The binder covered the edge of a β-sheet in a universal stress protein from Halobacteria. This surface comprised the target's last strand, the loops leading toward it and parts of the flanking helices, and it mixed hydrophobic side chains with several arginines. All structures described here were computed, and every verdict on binding rests on calculated interface scores, not on experiment.

Target sequence: MDCILVAVDDSPEARNALDYALEQFPDATIRVIHVPEFTSGSFDMDAEATVTEQAEQQAADVLEHARELAAERGRPIETEVVFGHPAKATLAYADDNDIEQIVVGSRGQGGMKRILLGSVAETIMRRADCPVTVVR

Starting sequence of the 70-residue minibinder: MKLRLIRFDGRLVLVLYDPDDDEPPVAIAYPPGRRARRIARAYSRLDSDEDFDSPAEALAALERLIAELR

This is the structural model for those sequences.
């Protein structure tokens, strides 16, 4: 049984990547991760704890959205929040969990309205020890 | 849609694209090694003008060619 890793955020490309994985690998275990973005700069006395809680809540929302998409297709998925730098965390996760293939959106939350390939997807493509599918 | 095999930063990348659309919807990058070499060999046996109805059908055709390799 192959295990396919999908790394997601709130982008349309991430949704397309998950859709692709569910359709292309109907018999595989689909594991979906999100690596949350930390926002620092708050001067709240409990800012560190608050930032972590907000990141976990945002990640929970992203992963719930992924579960809803999978449910629409009658597919179970496994979900997990992973902390760290998005590309490095995704690569490490794939290595640690014997992932057969990584599937990601071509762009993520980058702010660049331009083109082909976001820096996270590019890094994963260049460094992974398994095939990487990039979906637009 | 059609299959093309290109290189990106030393890695083989299989591109699935629609000739009527300028942006390919799917690309697959392979790490260097035996799998990448088998992909290249299978691709060399594929008719480059062959059209597929979906990414799934394109990849299935390639997988059949891979299965025929020794």
């Amino acid at each position: 049984m192959d295990c396919i890793l999908v790394a997601v955020d709130d982008s349309p490309e991430a949704r397309n990547a998950l859709d692709y994985a569910l359709e292309q690998f109907p018999d595989a275990t689909i594991r979906v991760i999100h690596v949350p973005e930390f926002t620092s700069g708050s001067f709240d006395m409990d800012a560190e704890a608050t930032v972590t809680e907000q990141a976990e809540q945002q990640a929970a929302d992203v992963l719930e959205h992924a579960r809803e998409l999978a449910a629409e297709r009658g597919r179970p998925i496994e979900t997990e929040v992973v902390f760290g730098h998005p590309a490095k965390a995704t690569l490490a996760y794939a290595d640690d969990n014997d992932i057969e293939q990584i599937v990601v959106g071509s762009r993520g939350q980058g702010g660049m309205k331009r083109i082909l390939l976001g820096s996270v997807a590019e890094t994963i493509m260049r460094r992974a020890d398994c095939p990487v599918t990039v979906v637009r | 849609m059609k299959l093309r095999l290109i290189r990106f930063d030393g890695r083989l990348v299989l591109v699935l694209y629609d000739p009527d659309d300028d942006e390919p919807p799917v690309a697959i990058a392979y790490p260097p090694g035996r799998r990448a070499r088998r992909i290249a060999r299978a691709y060399s046996r594929l008719d480059s003008d062959e059209d597929f109805d979906s990414p799934a059908e394109a990849l299935a055709a390639l997988e059949r060619l891979i299965a025929e390799l020794r």

In the starting model, the binder's third strand paired with the target through backbone hydrogen bonds, joining binder P25, A27 and A29 to target R136, V134 and V132, respectively. Binder P31 lay against target D129, C130 and P131, while binder F8, D9 and R11 gathered around target R126. Each design introduced changes into the best binder available at that point, called the parent, and was compared with it.

## Design 1

P25S+A29V+L65E ranked higher than the starting binder and became the parent. Binder S25 kept the backbone hydrogen bond to target R136, and V29 kept both the bond to target V132 and the contact with M125. Serine is less restrictive in a strand than proline, and valine favors strands and offers more hydrophobic surface than alanine, so either may have helped. Binder position 65, in the second helix, had no lasting contact with the target.

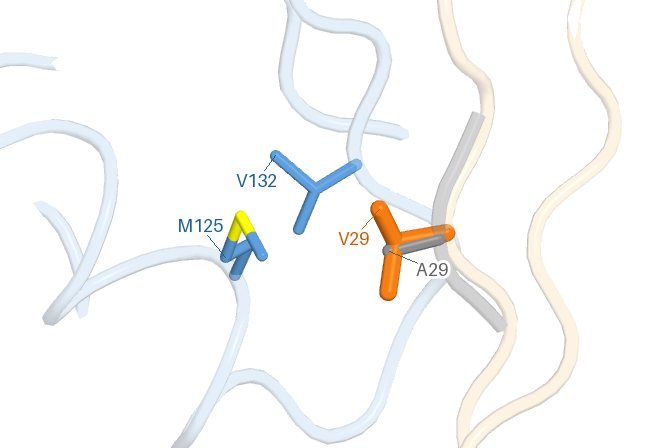
Binder change A29V beside target M125 and V132, with the old side chain in gray, the new one in orange and target residues in blue. Here and below, any dashes link polar atoms that lie close in one sampled model; some don't hold up in repeat predictions, and the text doesn't count them.

## Design 2

With S25T+A27R+P31S, computed binding went down sharply. The backbone bonds at binder positions 25 and 27 survived, but the binder settled differently and its R35 lost a salt bridge to target E100. Where proline had rested against target D129, C130 and P131, serine only grazed A128 and D129. Losing the ring plausibly loosened this end of the interface, although a long, charged arginine on the pairing strand may also have contributed.

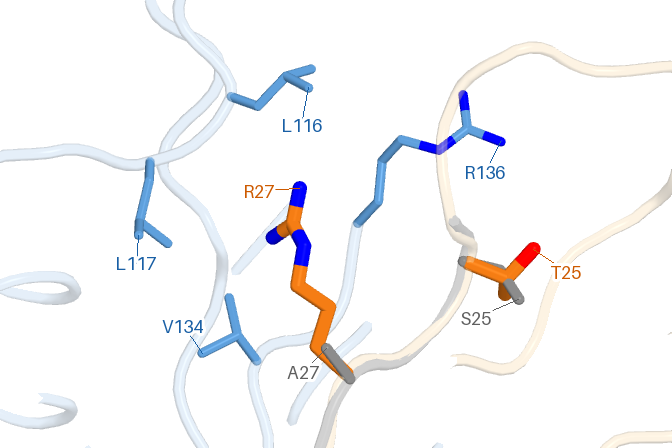
Binder changes A27R and S25T with target L116, L117, V134 and R136.

## Design 3

D21W+P24D+P31N was predicted to be strongly deleterious. The binder could not be placed reliably, so no new contacts could be assigned. In the parent, binder D21 had brushed target R136, the backbone of P24 had bonded to that arginine, and P31 had met target D129 through P131. Removing two prolines may have left the loops at both ends of the pairing strand too flexible.

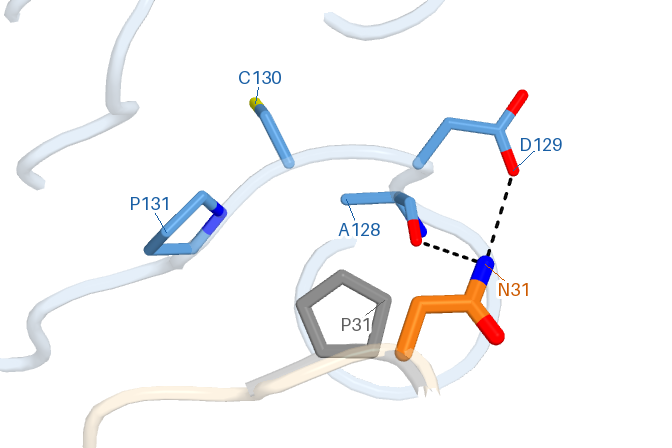
Binder change P31N with target A128, D129, C130 and P131.

## Design 4

Predicted binding was reduced by P24Q+S25F+V26K. Binder F25 added side-chain contact with target R136, and K26 reached target V135 as well as Y20. However, binder Q24 lacked the proline's hydrogen bond to R136, and neighboring E23 lost its hold on target L116 and R136. The added contacts apparently did not compensate for disturbing the loop before the strand.

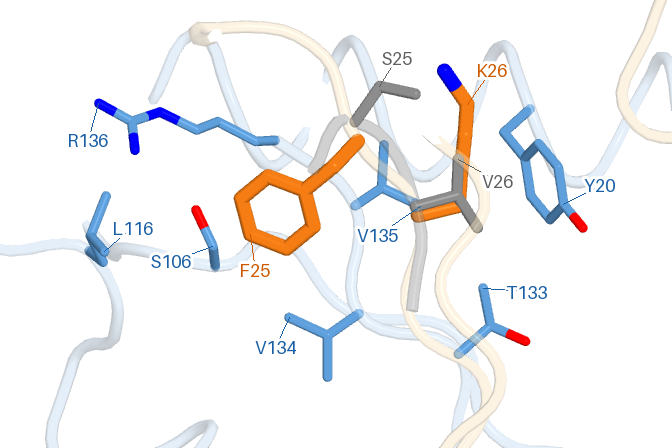
Binder changes S25F and V26K with target Y20, V135, R136 and nearby residues.

## Design 5

I6E+D18E+E50R ranked far higher and was carried forward as the parent. Binder I6, on the first strand, had made no persistent target contact, whereas glutamate lay against target R114 and formed a salt bridge with it. Binder F8 also regained contact with target E122, and P55 met target Y20. An acid suited to this arginine was the most visible explanation, but binder positions 18 and 50, though out of contact, could have acted through the fold or overall charge.

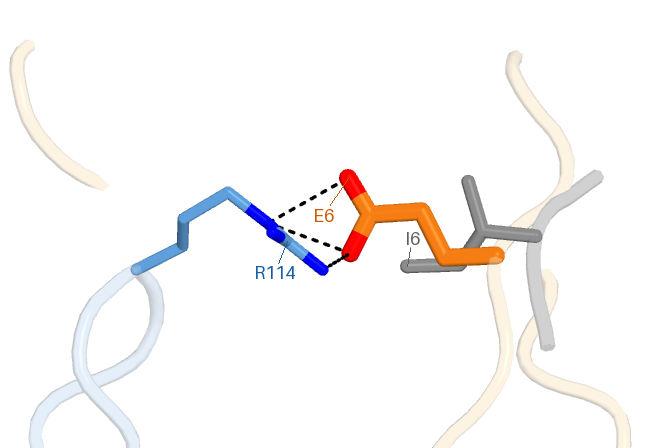
Binder change I6E with target R114.

## Design 6

The design carrying S25T+A27F+I28F was inferior by the score. Binder F27 added target L117 and V134 to the alanine's side-chain contact with I115, while F28 stayed against target T133 and T25 kept its backbone bond. Meanwhile, the salt bridges from binder E6 to target R114 and from binder D21 to target R136 disappeared. The aromatic bulk may have displaced these neighboring interactions.

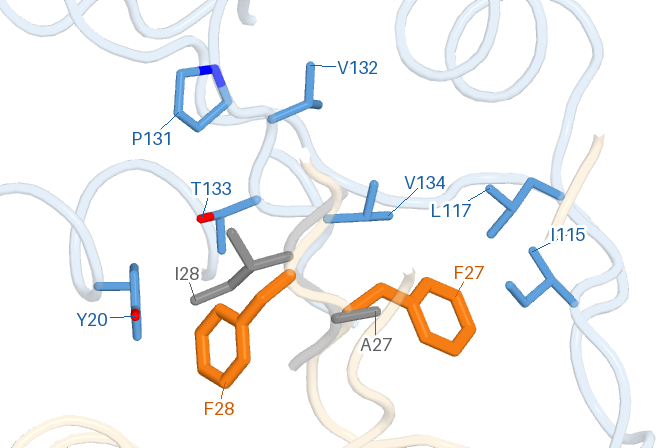
Binder changes A27F and I28F with target I115, L117, T133, V134 and nearby residues.

## Design 7

D21T+S25A+L59I left predicted binding essentially unchanged, and the parent was retained. Binder A25 preserved the backbone bond to target R136, and I59 made firmer contact with target Q24 than leucine had. Threonine gave up the salt bridge from binder position 21 to R136, and the bridge between binder E6 and target R114 also lapsed. Neither bridge therefore appeared indispensable.

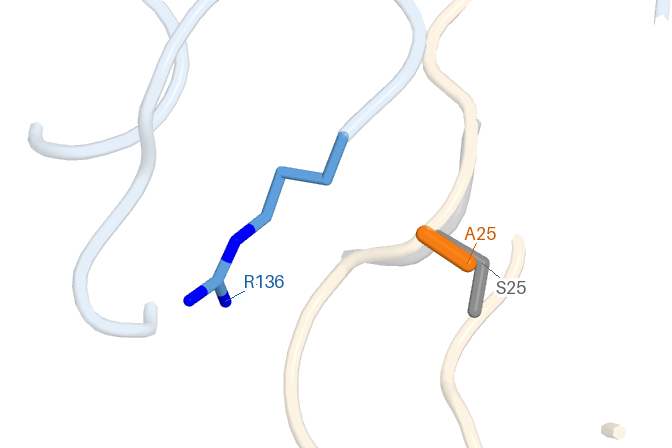
Binder change S25A with target R136.

## Design 8

Computed binding fell steeply with E6V+S25P+P31A. No trustworthy arrangement of the complex emerged. The changes removed the acid facing target R114, returned proline to the pairing strand and took away the ring that lay against target D129 through P131. Because the starting binder had docked with P25 and a hydrophobic residue at position 6, P31A was the likeliest cause.

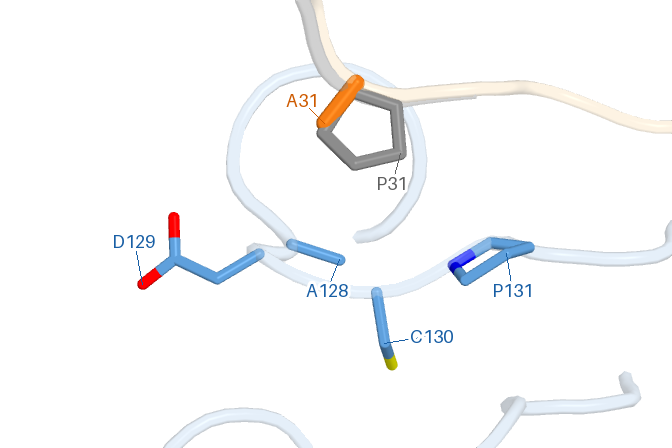
Binder change P31A, laid onto the parent's pose, with target A128, D129, C130 and P131.

## Design 9

D21H+A27Y+I28M ranked lower than the parent. Binder Y27 spread across target M112, I115, V134 and R136, and M28 maintained the contact with target T133. Histidine did not keep the salt bridge to R136, binder E23 shifted toward target G110, and the bridge from binder E6 to target R114 was lost. As with phenylalanine, a large ring at binder position 27 touched more of the target but seemed to unsettle its surroundings.

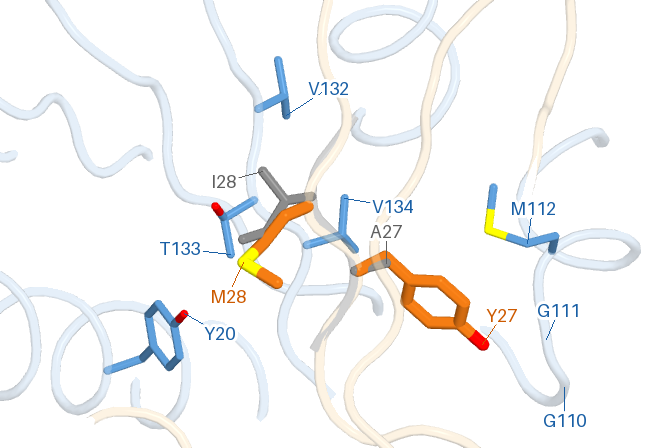
Binder changes A27Y and I28M with target M112, T133, V134 and nearby residues.

## Design 10

E6I+V29I+R50E was predicted to be deleterious. Binder I6 traded the salt bridge with target R114 for contact with I115, and position 50 remained away from the target. Binder I29 kept the valine's contacts, but F8 withdrew from target E122 and R126, perhaps crowded by the extra methyl group. Since this design also reversed two changes from design 5, the loss could not be assigned to one position.

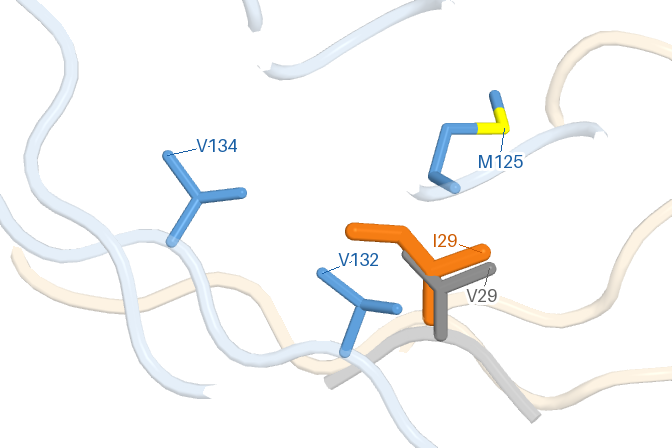
Binder change V29I with target M125, V132 and V134.

## Design 11

The combination E23I+P24E+R35E was predicted to be neutral and was not adopted. Binder E24 retained the proline's contact with target I115, gained a salt bridge to R114 and made hydrogen bonds involving K113, I115 and R136. In exchange, binder I23 lost contact with target L116 and the hydrogen bond to R136, and D21 lost its salt bridge. Binder position 35 stayed marginal. Gains and losses in the loop may have canceled.

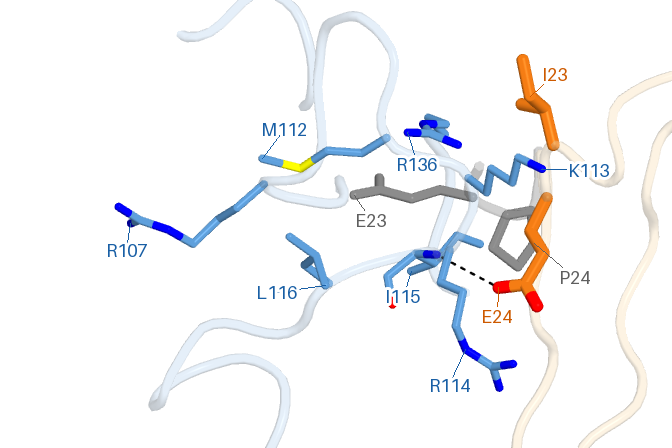
Binder changes P24E and E23I with target K113, R114, I115, L116, R136 and nearby residues.

## Design 12

Predicted binding was greatly reduced by E23Y+V26I+P31N. Binder Y23 still touched target L116 and bonded to R136 through its backbone, and I26 added contact with target V135. Binder N31 replaced the proline's broad contact with a hydrogen bond to the backbone of target A128, while binder F8 and R11 lost part of their grip on the nearby helix. A polar bond was apparently a poor substitute for the rigid ring.

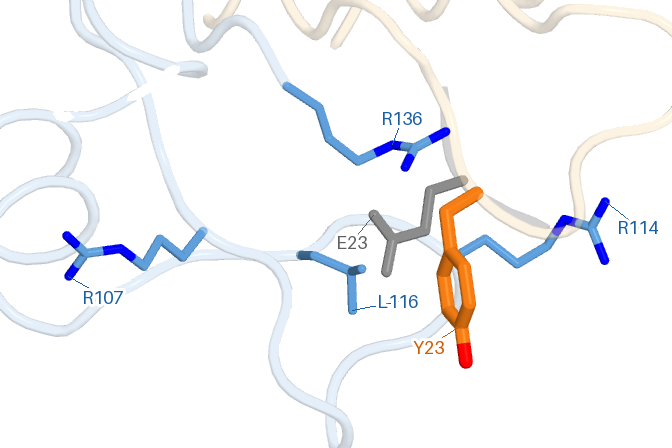
Binder change E23Y with target R107, R114, L116 and R136.

## Design 13

With E6R+R7P+E23D, the binder ranked lower. Its D23 formed a salt bridge with target R136 in place of the backbone bond, but R6 no longer engaged target R114, as expected for two positive side chains. Binder position 7 had no sustained target contact before or after, although proline there could have distorted the first strand, where F8 lost contact with target E122.

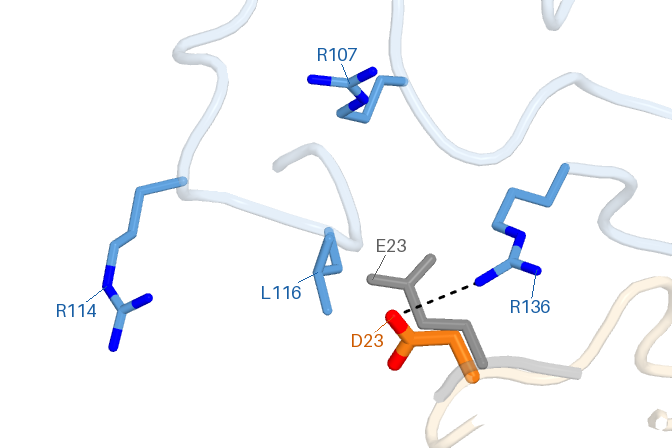
Binder change E23D with target R107, R114, L116 and R136.

## Design 14

E6K+D9E+Y30K proved far inferior by the score. Binder K6 lost the interaction with target R114, and K30 still met target P131, though without an aromatic face. Binder E9 kept the salt bridge to target R126 but brought its negative charge near target E122, and binder R11 lost its bond to the backbone of target M125. Unfavorable charges at binder positions 6 and 9 may both have contributed.

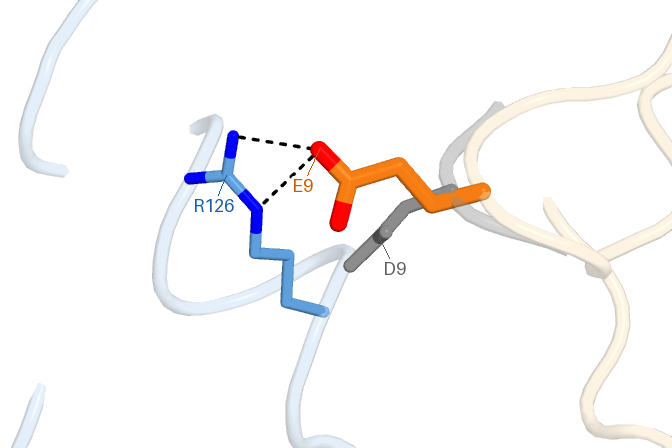
Binder change D9E with target R126.

## Design 15

For D9E+S25N+L59E, computed binding went down markedly. Binder N25 gained a hydrogen bond to target R136 and E59 gained one to target Y20, while binder E6 lost its salt bridge and E23 its backbone bond. Binder E9 again approached target E122. This recurrence suggested that the shorter aspartate reached target R126 with less repulsion, although D9E was never tested alone.

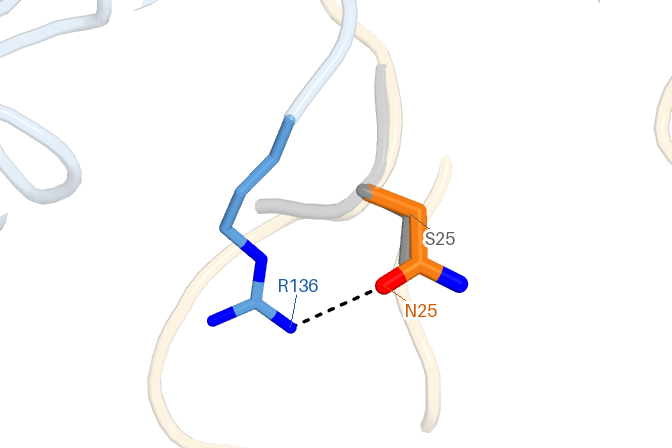
Binder change S25N with target R136.

## Design 16

E6D+E23R+D51Y ranked about level with the parent and did not replace it. Binder D6 lost the salt bridge to target R114 and only skimmed K113. Binder R23 kept the backbone bond to target R136 despite placing two positive charges together, and position 51 stayed out of contact. The contacts did not explain why these apparent losses cost so little.

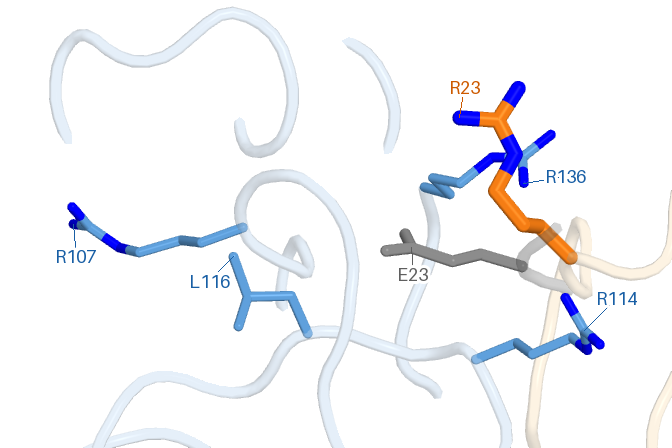
Binder change E23R with target R107, R114, L116 and R136.

## Design 17

F8Y+E23Y+R35W reduced predicted binding. Binder F8 had nestled among target M112, E122, M125 and R126; tyrosine hydrogen-bonded to E122 but kept close packing only with M125. Binder Y23 lost target L116, W35 settled against target P131, and binder R11 lost its bond to target A128. The added hydroxyl may have pulled the ring away from its broader seat.

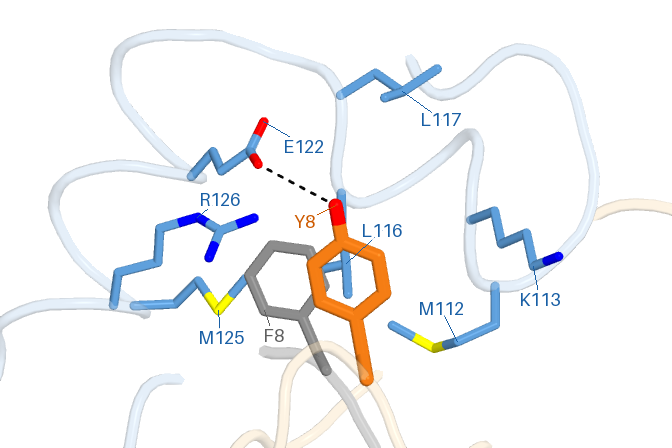
Binder change F8Y with target M112, E122, M125, R126 and nearby residues.

## Design 18

R11T+D21S+V29L was inferior to the parent by the score. Binder R11 had donated hydrogen bonds to the backbone of target M125, R126 and A128 at the end of a helix, and threonine, being much shorter, made none. Binder S21 lost the salt bridge to target R136. Binder L29 kept the valine's contacts but, as with isoleucine, F8 withdrew from target E122 and R126. Both the missing arginine and crowding were plausible causes.

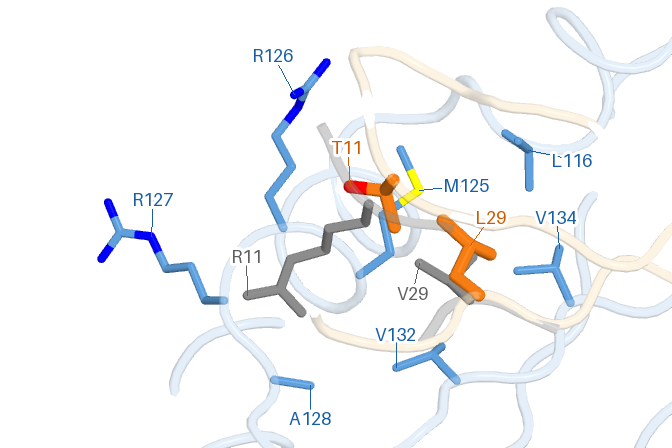
Binder changes V29L and R11T with target M125, R126, A128, V132 and nearby residues.

## The preferred binder and its interface

Design 5 was the best overall. It carried I6E+D18E+P25S+A29V+E50R+L65E, ranked far higher than the starting binder and had a confidently predicted interface.

Final sequence: MKLRLERFDGRLVLVLYEPDDDEPSVAIVYPPGRRARRIARAYSRLDSDRDFDSPAEALAALEREIAELR

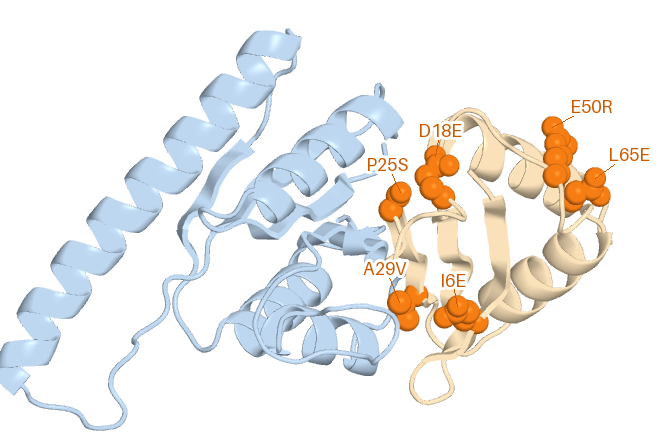
The final complex, with the target in pale blue, the binder in pale orange and side chains that differ from the start as orange spheres.

Because changes always came in groups, preferences at single positions remained inferences. The predictions favored a binder strand paired with target V132, V134 and R136 and bearing compact side chains: serine or alanine at position 25, alanine at 27 and valine at 29. Binder V26, I28 and Y30 supplied hydrophobic contact with target Y20, T133 and P131. Proline at binder position 31 was the clearest preference, since every design lacking it ranked far lower.

Around target M125 and R126, the predictions favored phenylalanine at binder position 8, a short acid at 9 and an arginine at 11 able to reach the target's backbone. They also favored an acid at binder position 6 near target R114, although the salt bridge itself was dispensable, and they tolerated some variation in the loop at 21 to 24. The features to avoid, by these predictions, were replacement of P31, bulky residues at 27, anything larger than valine at 29, glutamate at 9 and positive charge at 6.